# Fitting a nanobody to an archaeal Mrr domain protein

How does a binder cover exposed aromatic and aliphatic side chains when acidic groups lie right beside them? Nonpolar surface gains from burial, while a carboxylate is costly to take out of water unless it finds a partner. This is the problem posed by a largely helical site on the restriction endonuclease type IV Mrr domain-containing protein from a Thermoprotei archaeon.

Target sequence: MKNLVVDLVAQELLKRGLSVERSKSISGVSGVEHVFDVVGVKDGEVVLAVDCLEGLADQTSIVSLWLKLFDTEISKYVLVVAGEISSEAERMIEEFEIKVLSFSADDVDGFSRSFEELLEVL

Starting nanobody (VHH, 117 residues): QVQLQESGGGLVQPGGSLRLSCAASGFIGSIGGMRWYRQAPGEEREFVAFIFSRFDITNYADSVKGRFTISRDNGKNTLYLQMNSLKPEDTAVYFCVAVRVSREFSWGQGTQVTVSS

Structure prediction before any mutation:
Amino acid sequence: MKNLVVDLVAQELLKRGLSVERSKSISGVSGVEHVFDVVGVKDGEVVLAVDCLEGLADQTSIVSLWLKLFDTEISKYVLVVAGEISSEAERMIEEFEIKVLSFSADDVDGFSRSFEELLEVL
Amino acid sequence: QVQLQESGGGLVQPGGSLRLSCAASGFIGSIGGMRWYRQAPGEEREFVAFIFSRFDITNYADSVKGRFTISRDNGKNTLYLQMNSLKPEDTAVYFCVAVRVSREFSWGQGTQVTVSS
């Protein structure tokens, strides 16, 4: 499921004229290396990063993501959840202002339209 | 808007210690973390340390690990940087930075640290 999400994200970024890199390691300001599942690159700069979580997105997952964003200074980010989001995680997503999309293998076209629409407002 | 004011800089001999303070005032809501940066003459600003406000998770640049400690006072909205075993290459203007959960940065004016034999 994650590979399908990554492929769909990459396809949409390519349509928008971005270069795509998968499993991209980015050094944080602390020197810690962080991996993003997909990044869009323009003129040698990462302009968007996307991760996919399979299963349950919980409080720990969201804290870890924010710390990654805090350390790497990535400004445009989307989390795709292929599964469930706990009530605690939902509150933290709103508190940390993280953009989130749900993915279901039963509605691939719906995901692709939602991702496209999200990119228009990022 | 958040206002940040650094203090505690000065002149110290190699091997000495200083403690920097950063007082935050004004609109401090939605601050997710705090950082120290430094800038030596003719160089770019360099990361020194951060603290993540919600869980007090800290991290440091390799060049200062084991010598510097970032901390905060929960009741006073004050960030600290304890600097021990100071070296001439630590000479710089040190900046306090507030980072909102939206990842917007607010910078202080800086405080000079000079390490000279």
């Amino acid at each position: 499921m994650k590979n399908l999400v990554v492929d769909l994200v990459a396809q949409e970024l390519l349509k928008r004229g971005l270069s795509v890199e998968r499993s991209k390691s980015i050094s944080g300001v602390s020197g810690v290396e962080h991996v993003f599942d997909v990044v869009g690159v323009k003129d040698g700069e990462v302009v968007l990063a996307v991760d996919c979580l399979e299963g349950l997105a919980d409080q720990t997952s969201i804290v870890s993501l924010w710390l990654k964003l805090f350390d790497t200074e990535i400004s445009k980010y989307v989390l795709v959840v292929a599964g469930e989001i706990s009530s605690e995680a939902e509150r933290m997503i709103e508190e940390f202002e993280i953009k989130v999309l749900s993915f279901s293998a039963d509605d691939v076209d719906g995901f692709s339209r939602s991702f496209e629409e999200l990119l228009e407002v990022l | 808007q958040v206002q940040l004011q650094e203090s505690g800089g000065g002149l110290v001999q190699p091997g000495g210690s200083l403690r920097l303070s950063c007082a935050a005032s004004g609109f401090i809501g939605s601050i997710g973390g705090m950082r120290w940066y430094r800038q030596a003459p003719g160089e770019e600003r360099e990361f020194v340390a951060f603290i993540f406000s919600r869980f007090d998770i800290t991290n440091y640049a390799d060049s200062v690990k084991g010598r510097f400690t970032i901390s905060r006072d929960n009741g006073k909205n004050t960030l600290y940087l304890q600097m021990n075993s100071l070296k001439p290459e630590d000479t710089a203007v040190y900046f306090c930075v507030a980072v909102r959960v939206s990842r917007e940065f607010s910078w202080g004016q800086g405080t000079q640290v000079t390490v000279s034999s």

The structures here are computed, so every effect on binding is a prediction and not a measurement. Numbering runs sequentially along each chain and follows no antibody scheme.

The target's helices present V63, W66, L67, L69, F70 and F96 alongside the acidic D71, E94 and E95, and its loops add E73 and E97. The nanobody meets this surface with its three binding loops, CDR1 to CDR3, and with framework residues Y37 and F47. All substitutions are in the nanobody, and each design is built on the running best, initially the starting sequence.

## Design 1: G33P, F50I, F55Y

G33 in CDR1 grazes target W66 and F70. In CDR2, F50 rests against target F70 and D71, and F55 against target V63.

Status of this trio: predicted affinity diminished versus the running best. The variant has no reliable placement on the target. Proline may strain CDR1, or isoleucine may cover less than the ring it replaces, but the effects cannot be separated. The starting sequence stays.

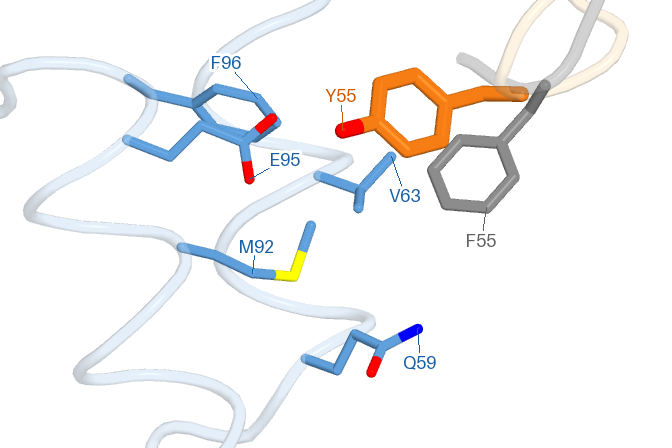
F55Y laid onto the earlier design's pose, with the old side chain gray, the new one orange, and target Q59, V63, M92, E95 and F96 blue. In every panel, a dashed line is a polar contact in that particular model; the text counts only contacts that most of the models share.

## Design 2: V101G

V101 in CDR3 lies against target F96, and its backbone hydrogen-bonds to target W66.

The V101G variant is predicted to show weaker binding than the running best, and its pose is uncertain. Glycine keeps the backbone groups, so the likely cost is lost nonpolar surface or a looser loop. Valine is retained.

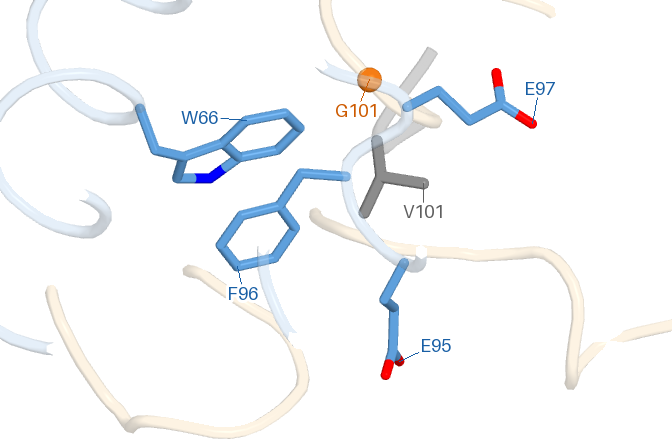
V101G with target W66, E95, F96 and E97.

## Design 3: G33N, F50W, R54E

G33 lightly touches target W66 and F70, F50 contacts target F70 and D71, and R54 in CDR2 forms a salt bridge with target E95.

Annotation for this set: predicted to reduce affinity. No dependable pose emerges. The larger side chains may crowd target F70, and glutamate could repel target E95, though neither idea is tested alone. The set is dropped.

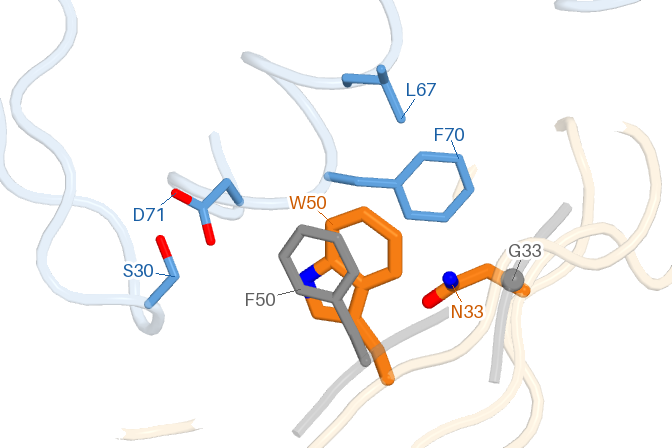
F50W and G33N with target S30, L67, F70 and D71.

## Design 4: S53L, R54P

S53 in CDR2 has no lasting contact with the target, while its neighbor R54 pairs with target E95.

Status of the pair: predicted affinity improved over the running best. L53 still makes no steady contact, and P54 gives up the salt bridge and just brushes target F96. New packing appears elsewhere: F50 on target L67, F52 on target F70, and V101 on target W66. The pair may shape CDR2 so that nonpolar groups seat better, outweighing the lost ion pair. Both substitutions carry forward.

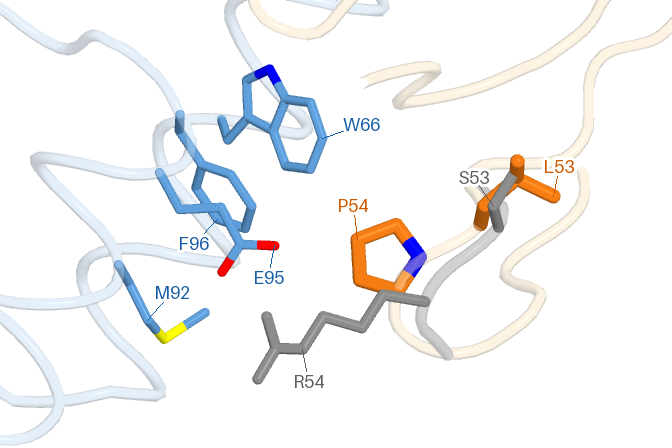
R54P and S53L with target W66, M92, E95 and F96.

## Design 5: G33A

G33 now grazes only target F70, and alanine adds a methyl group there.

The G33A variant is expected to bind far more weakly than the running best. It cannot be placed with confidence, and the contacts do not explain so large a loss. With the loops as they stand, the position may be sensitive to added bulk or reduced backbone freedom. The substitution is set aside.

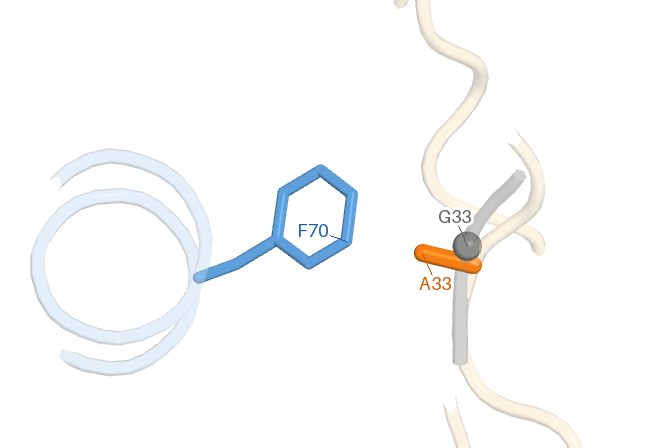
G33A with target F70.

## Design 6: V101F

In the running best, V101 sits against target W66, F96 and E97.

Annotation for V101F: affinity-enhancing in the model. F101 keeps the same partners, and its larger ring probably fills the space by the target's aromatics more fully. Surrounding contacts shift: F52 trades target F70 for F96, F55 reaches target M92, R103 packs against target S75, and F50 leaves target L67. V101F joins the running best.

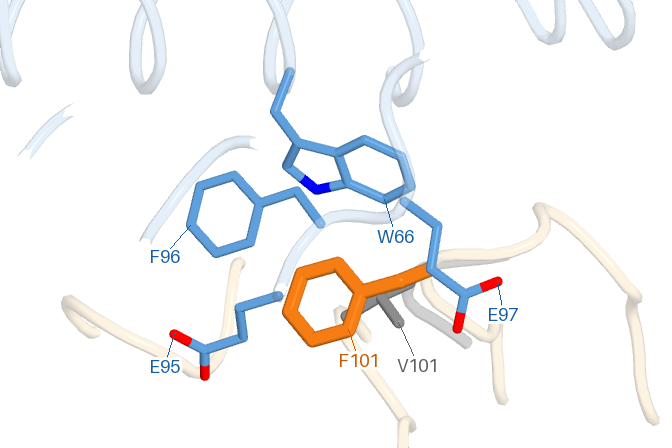
V101F with target W66, E95, F96 and E97.

## Design 7: G33A, R100T, E104R

G33 skims target F70. In CDR3, R100 skims target W66, and E104 has no stable partner.

Status of this combination: computed affinity improved over the running best. A33 packs against target W66 and F70, T100 remains marginal, and R104 forms a salt bridge with target E97. F101 gains a backbone hydrogen bond to target W66. F50 shifts from target D71 to L67, F52 shifts from target F96 to V63, and P54 loses target F96.

Reversing the charge at 104 plausibly suits this acidic edge. Alanine at 33, harmful in design 5, is now accommodated, perhaps because the altered CDR3 changes how the nanobody sits. No single substitution can take the credit, and all three are kept.

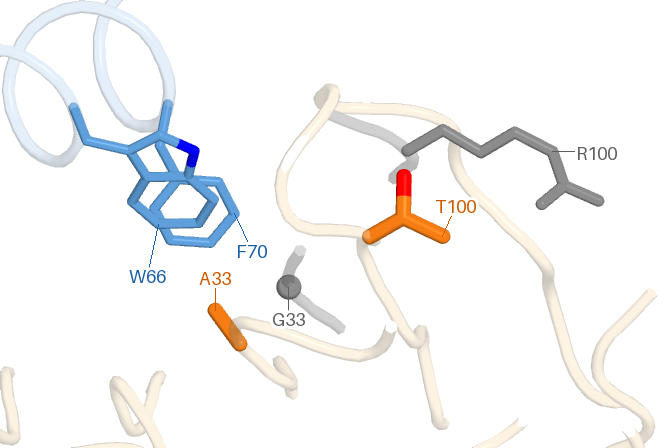
G33A and R100T with target W66 and F70.

## Design 8: G29S, F55D, I57R, F105L

G29 in CDR1 makes no regular contact. In CDR2, F55 only brushes target Q59 and V63, while I57 leans on target L67. F105 in CDR3 meets target F70.

This variant is expected to show stronger binding than the running best. S29 and D55 have no steady partners, R57 maintains packing with target L67, and L105 just reaches target E73. F50 loses target L67, and F101 loses a contact with target E95. These contacts do not account for the gain, though they suggest that the rings at 55 and 105 are dispensable here. All four substitutions carry forward.

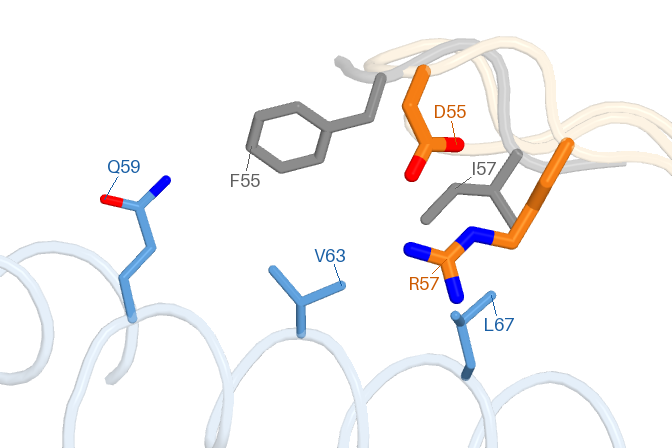
I57R and F55D with target Q59, V63 and L67.

## Design 9: R35D, F50Y

R35 in CDR1 lies against target F70, hydrogen-bonds to that residue's backbone, and forms a salt bridge with target E73. F50 also contacts target F70.

Annotation for the pair: expected to reduce affinity. D35 still touches target F70 but loses both polar interactions. Y50 spreads over target S30, L67 and F70, and N59 gains target S30. The added packing probably cannot make up for replacing a long cation with a short acid near target E73, although the tyrosine may share the blame. Neither is kept.

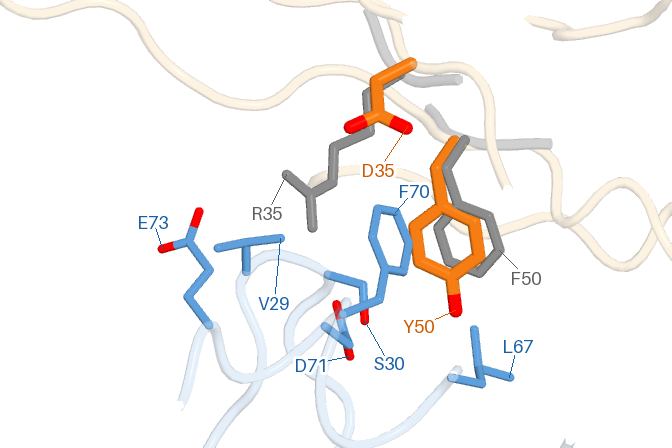
F50Y and R35D with target V29, S30, L67, F70, D71 and E73.

## Design 10: A33T, N59D, S102A, L105M

A33 nestles against target W66 and F70, and N59 in CDR2 grazes target S30 and V32. In CDR3, S102 contacts target E97 and L105 brushes target E73.

Status of these four: predicted affinity sharply diminished versus the running best. The binding geometry is unresolved. Branched threonine may be too bulky beside the target's rings, and aspartate adds negative charge against an acidic protein. The running best is unchanged.

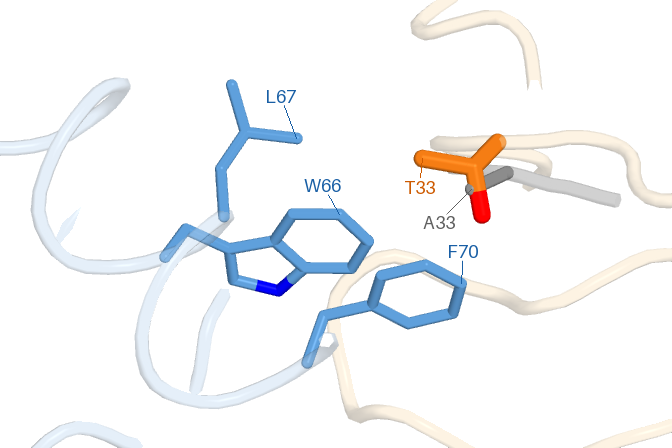
A33T with target W66, L67 and F70.

## Design 11: T100V, S102L, R103K

Within CDR3, T100 lightly touches target W66 and S102 meets target E97. R103 lies along target W66 and L69 and hydrogen-bonds to the backbone of target F96.

The triple variant is expected to show much weaker binding than the running best, and it yields no trustworthy pose. Lysine preserves charge but lacks arginine's flat, hydrogen-bonding guanidinium group, while leucine puts a greasy group beside a carboxylate. Either could contribute, and the set is discarded.

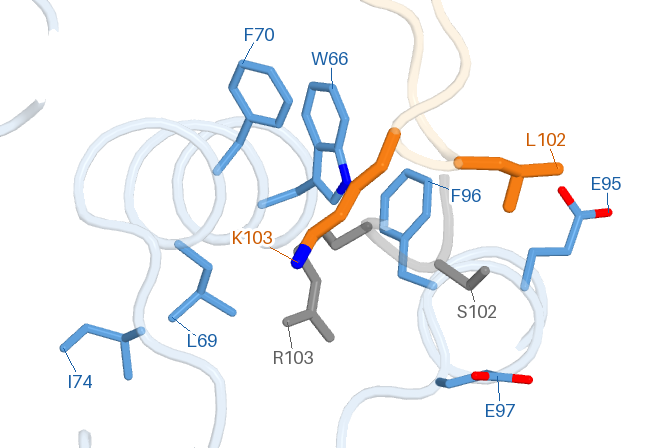
R103K and S102L with target W66, L69, F96, E97 and nearby residues.

## Design 12: F50G, F52Y, L105G

In CDR2, F50 covers target F70 and F52 spans target V63, W66 and L67. L105 makes glancing contact with target E73.

Annotation for this set: strongly affinity-reducing, by prediction. Neither glycine holds a contact, and Y52 sits on target L67 and F70. R35 loses its links to target E73 and the F70 backbone, turning to target D71 and V29. R57 leaves target L67, and N59 gains target S30. Removing the ring at 50 may let the interface slip, although the other substitutions could also drive the rearrangement. None is retained.

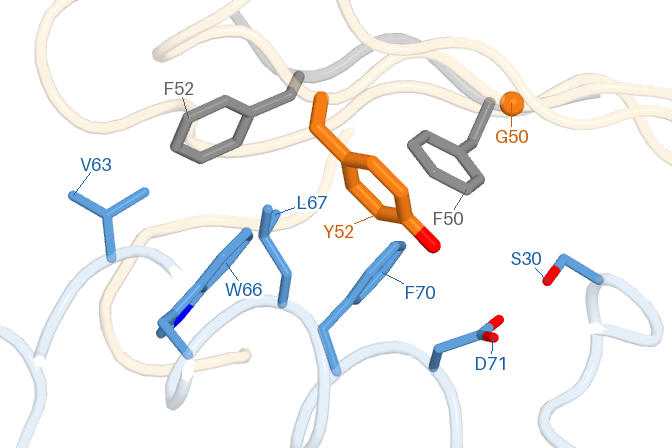
F52Y and F50G with target S30, V63, W66, L67, F70 and D71.

## Design 13: S102K

S102 places a small, neutral side chain against target E97.

Status of S102K: modeled affinity improved over the running best. K102 keeps that packing, adds a salt bridge to target E97, and hydrogen-bonds to the backbone of target E95. The gain belongs to this substitution alone, probably because lysine has both the reach and the charge for the acidic edge. It carries forward.

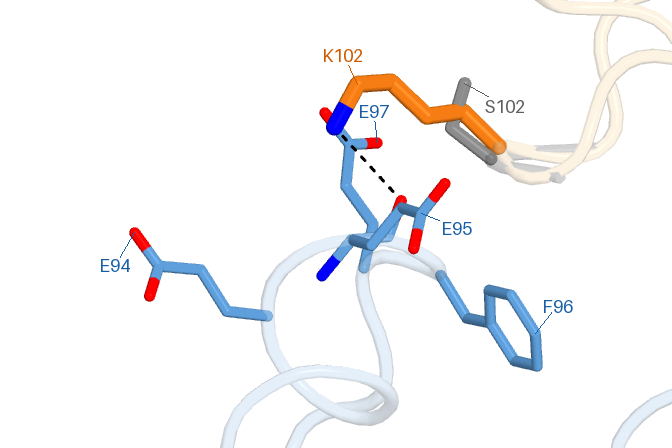
S102K with target E94, E95, F96 and E97.

## Design 14: A33P

A33 in CDR1 is tucked against target W66 and F70.

The A33P variant is predicted to show far weaker binding than the running best. No convincing pose is found. Proline adds bulk, restricts the backbone and removes its amide hydrogen, any of which could upset a close fit. Design 1, which also contains P33, is consistent with this reading. Alanine stays.

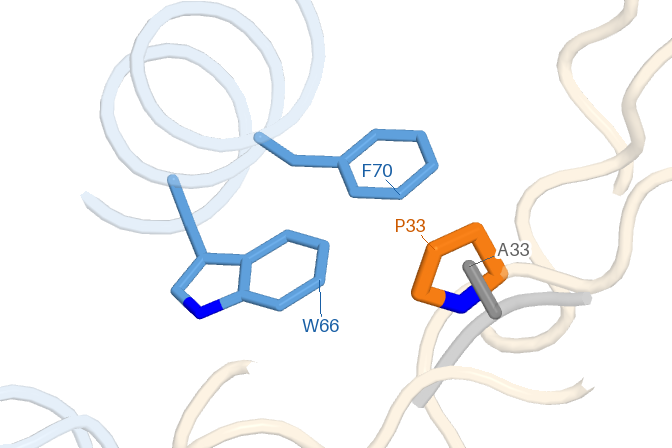
A33P with target W66 and F70.

## Design 15: G32R, R35K, F50I

G32 in CDR1 skims target W66. R35 engages target F70, its backbone and target E73, and F50 also rests on target F70.

Annotation for this trio: predicted to reduce affinity greatly. The pose is too uncertain to assign contacts. Lysine may fail to reproduce arginine's polar network, isoleucine may cover target F70 poorly, and R32 may lack room. All three are dropped.

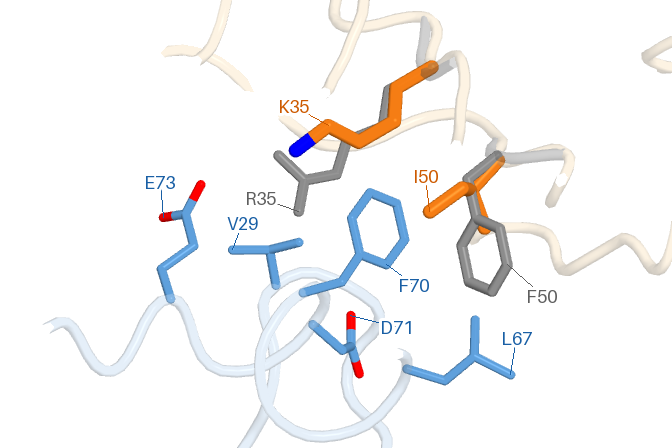
R35K and F50I laid onto the earlier design's pose, with target V29, L67, F70, D71 and E73.

## Design 16: F101L, K102S

F101 packs with target W66 and F96 and makes a backbone hydrogen bond to the former. K102 pairs with target E97 and bonds to the backbone of target E95.

Status of the pair: computed affinity greatly diminished versus the running best. L101 keeps the hydrogen bond and touches target E95 and F96, but no longer packs against target W66. S102 touches target E97 without lysine's polar interactions. Undoing design 13 likely explains part of the loss, and reduced aromatic packing may add to it. Neither substitution is kept.

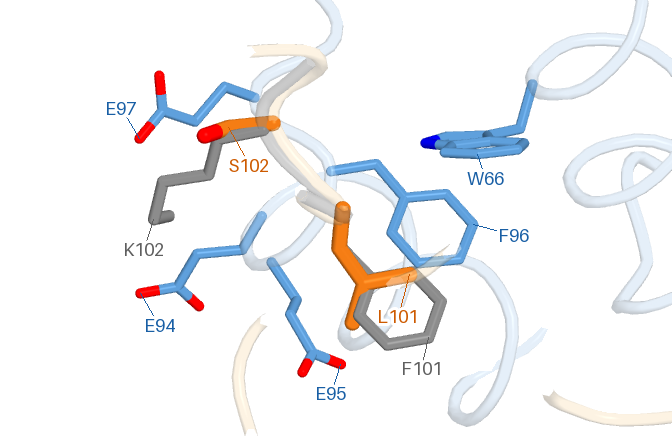
F101L and K102S with target W66, E94, E95, F96 and E97.

## The resulting nanobody

Design 13 is the overall best, with a confidently modeled interface and far better predicted binding than the start. It carries G29S, G33A, S53L, R54P, F55D, I57R, R100T, V101F, S102K, E104R and F105L.

Final sequence: QVQLQESGGGLVQPGGSLRLSCAASGFISSIGAMRWYRQAPGEEREFVAFIFLPDDRTNYADSVKGRFTISRDNGKNTLYLQMNSLKPEDTAVYFCVAVTFKRRLSWGQGTQVTVSS

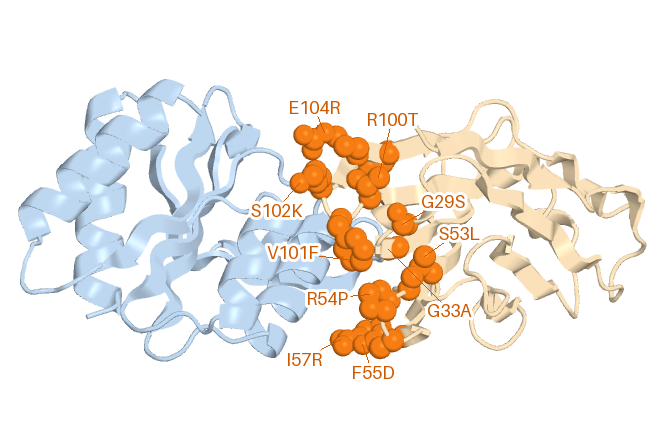
The whole final complex, with the target pale blue, the nanobody pale orange, and side chains that differ from the start as orange spheres.

## What this target wants from a binder

The predictions favor aromatic cover for the nonpolar center: F50 on target F70, F52 across target V63, W66 and L67, and F101 against target W66 and F96. The evidence is clearest at 101, where single substitutions put phenylalanine above valine and valine above glycine. Further packing comes from V99 on target F70, R57 on target L67, and framework F47 on target V29 and S30.

Around that center, they favor long, positive side chains. R35 links target E73 to the F70 backbone, K102 and R104 pair with target E97, and R103 lies on target W66 and L69 while bonding to the backbone of target F96 and E97. Placement seems to matter more than total charge, since designs that remove R54 or introduce D55 still improve in predicted binding.

Position 33 appears to need a small residue, glycine or alanine depending on the surrounding loops, and proline there is disfavored. The predictions also argue against replacing F50, R35 or R103, even with similar side chains, although those replacements appear only in combination with others.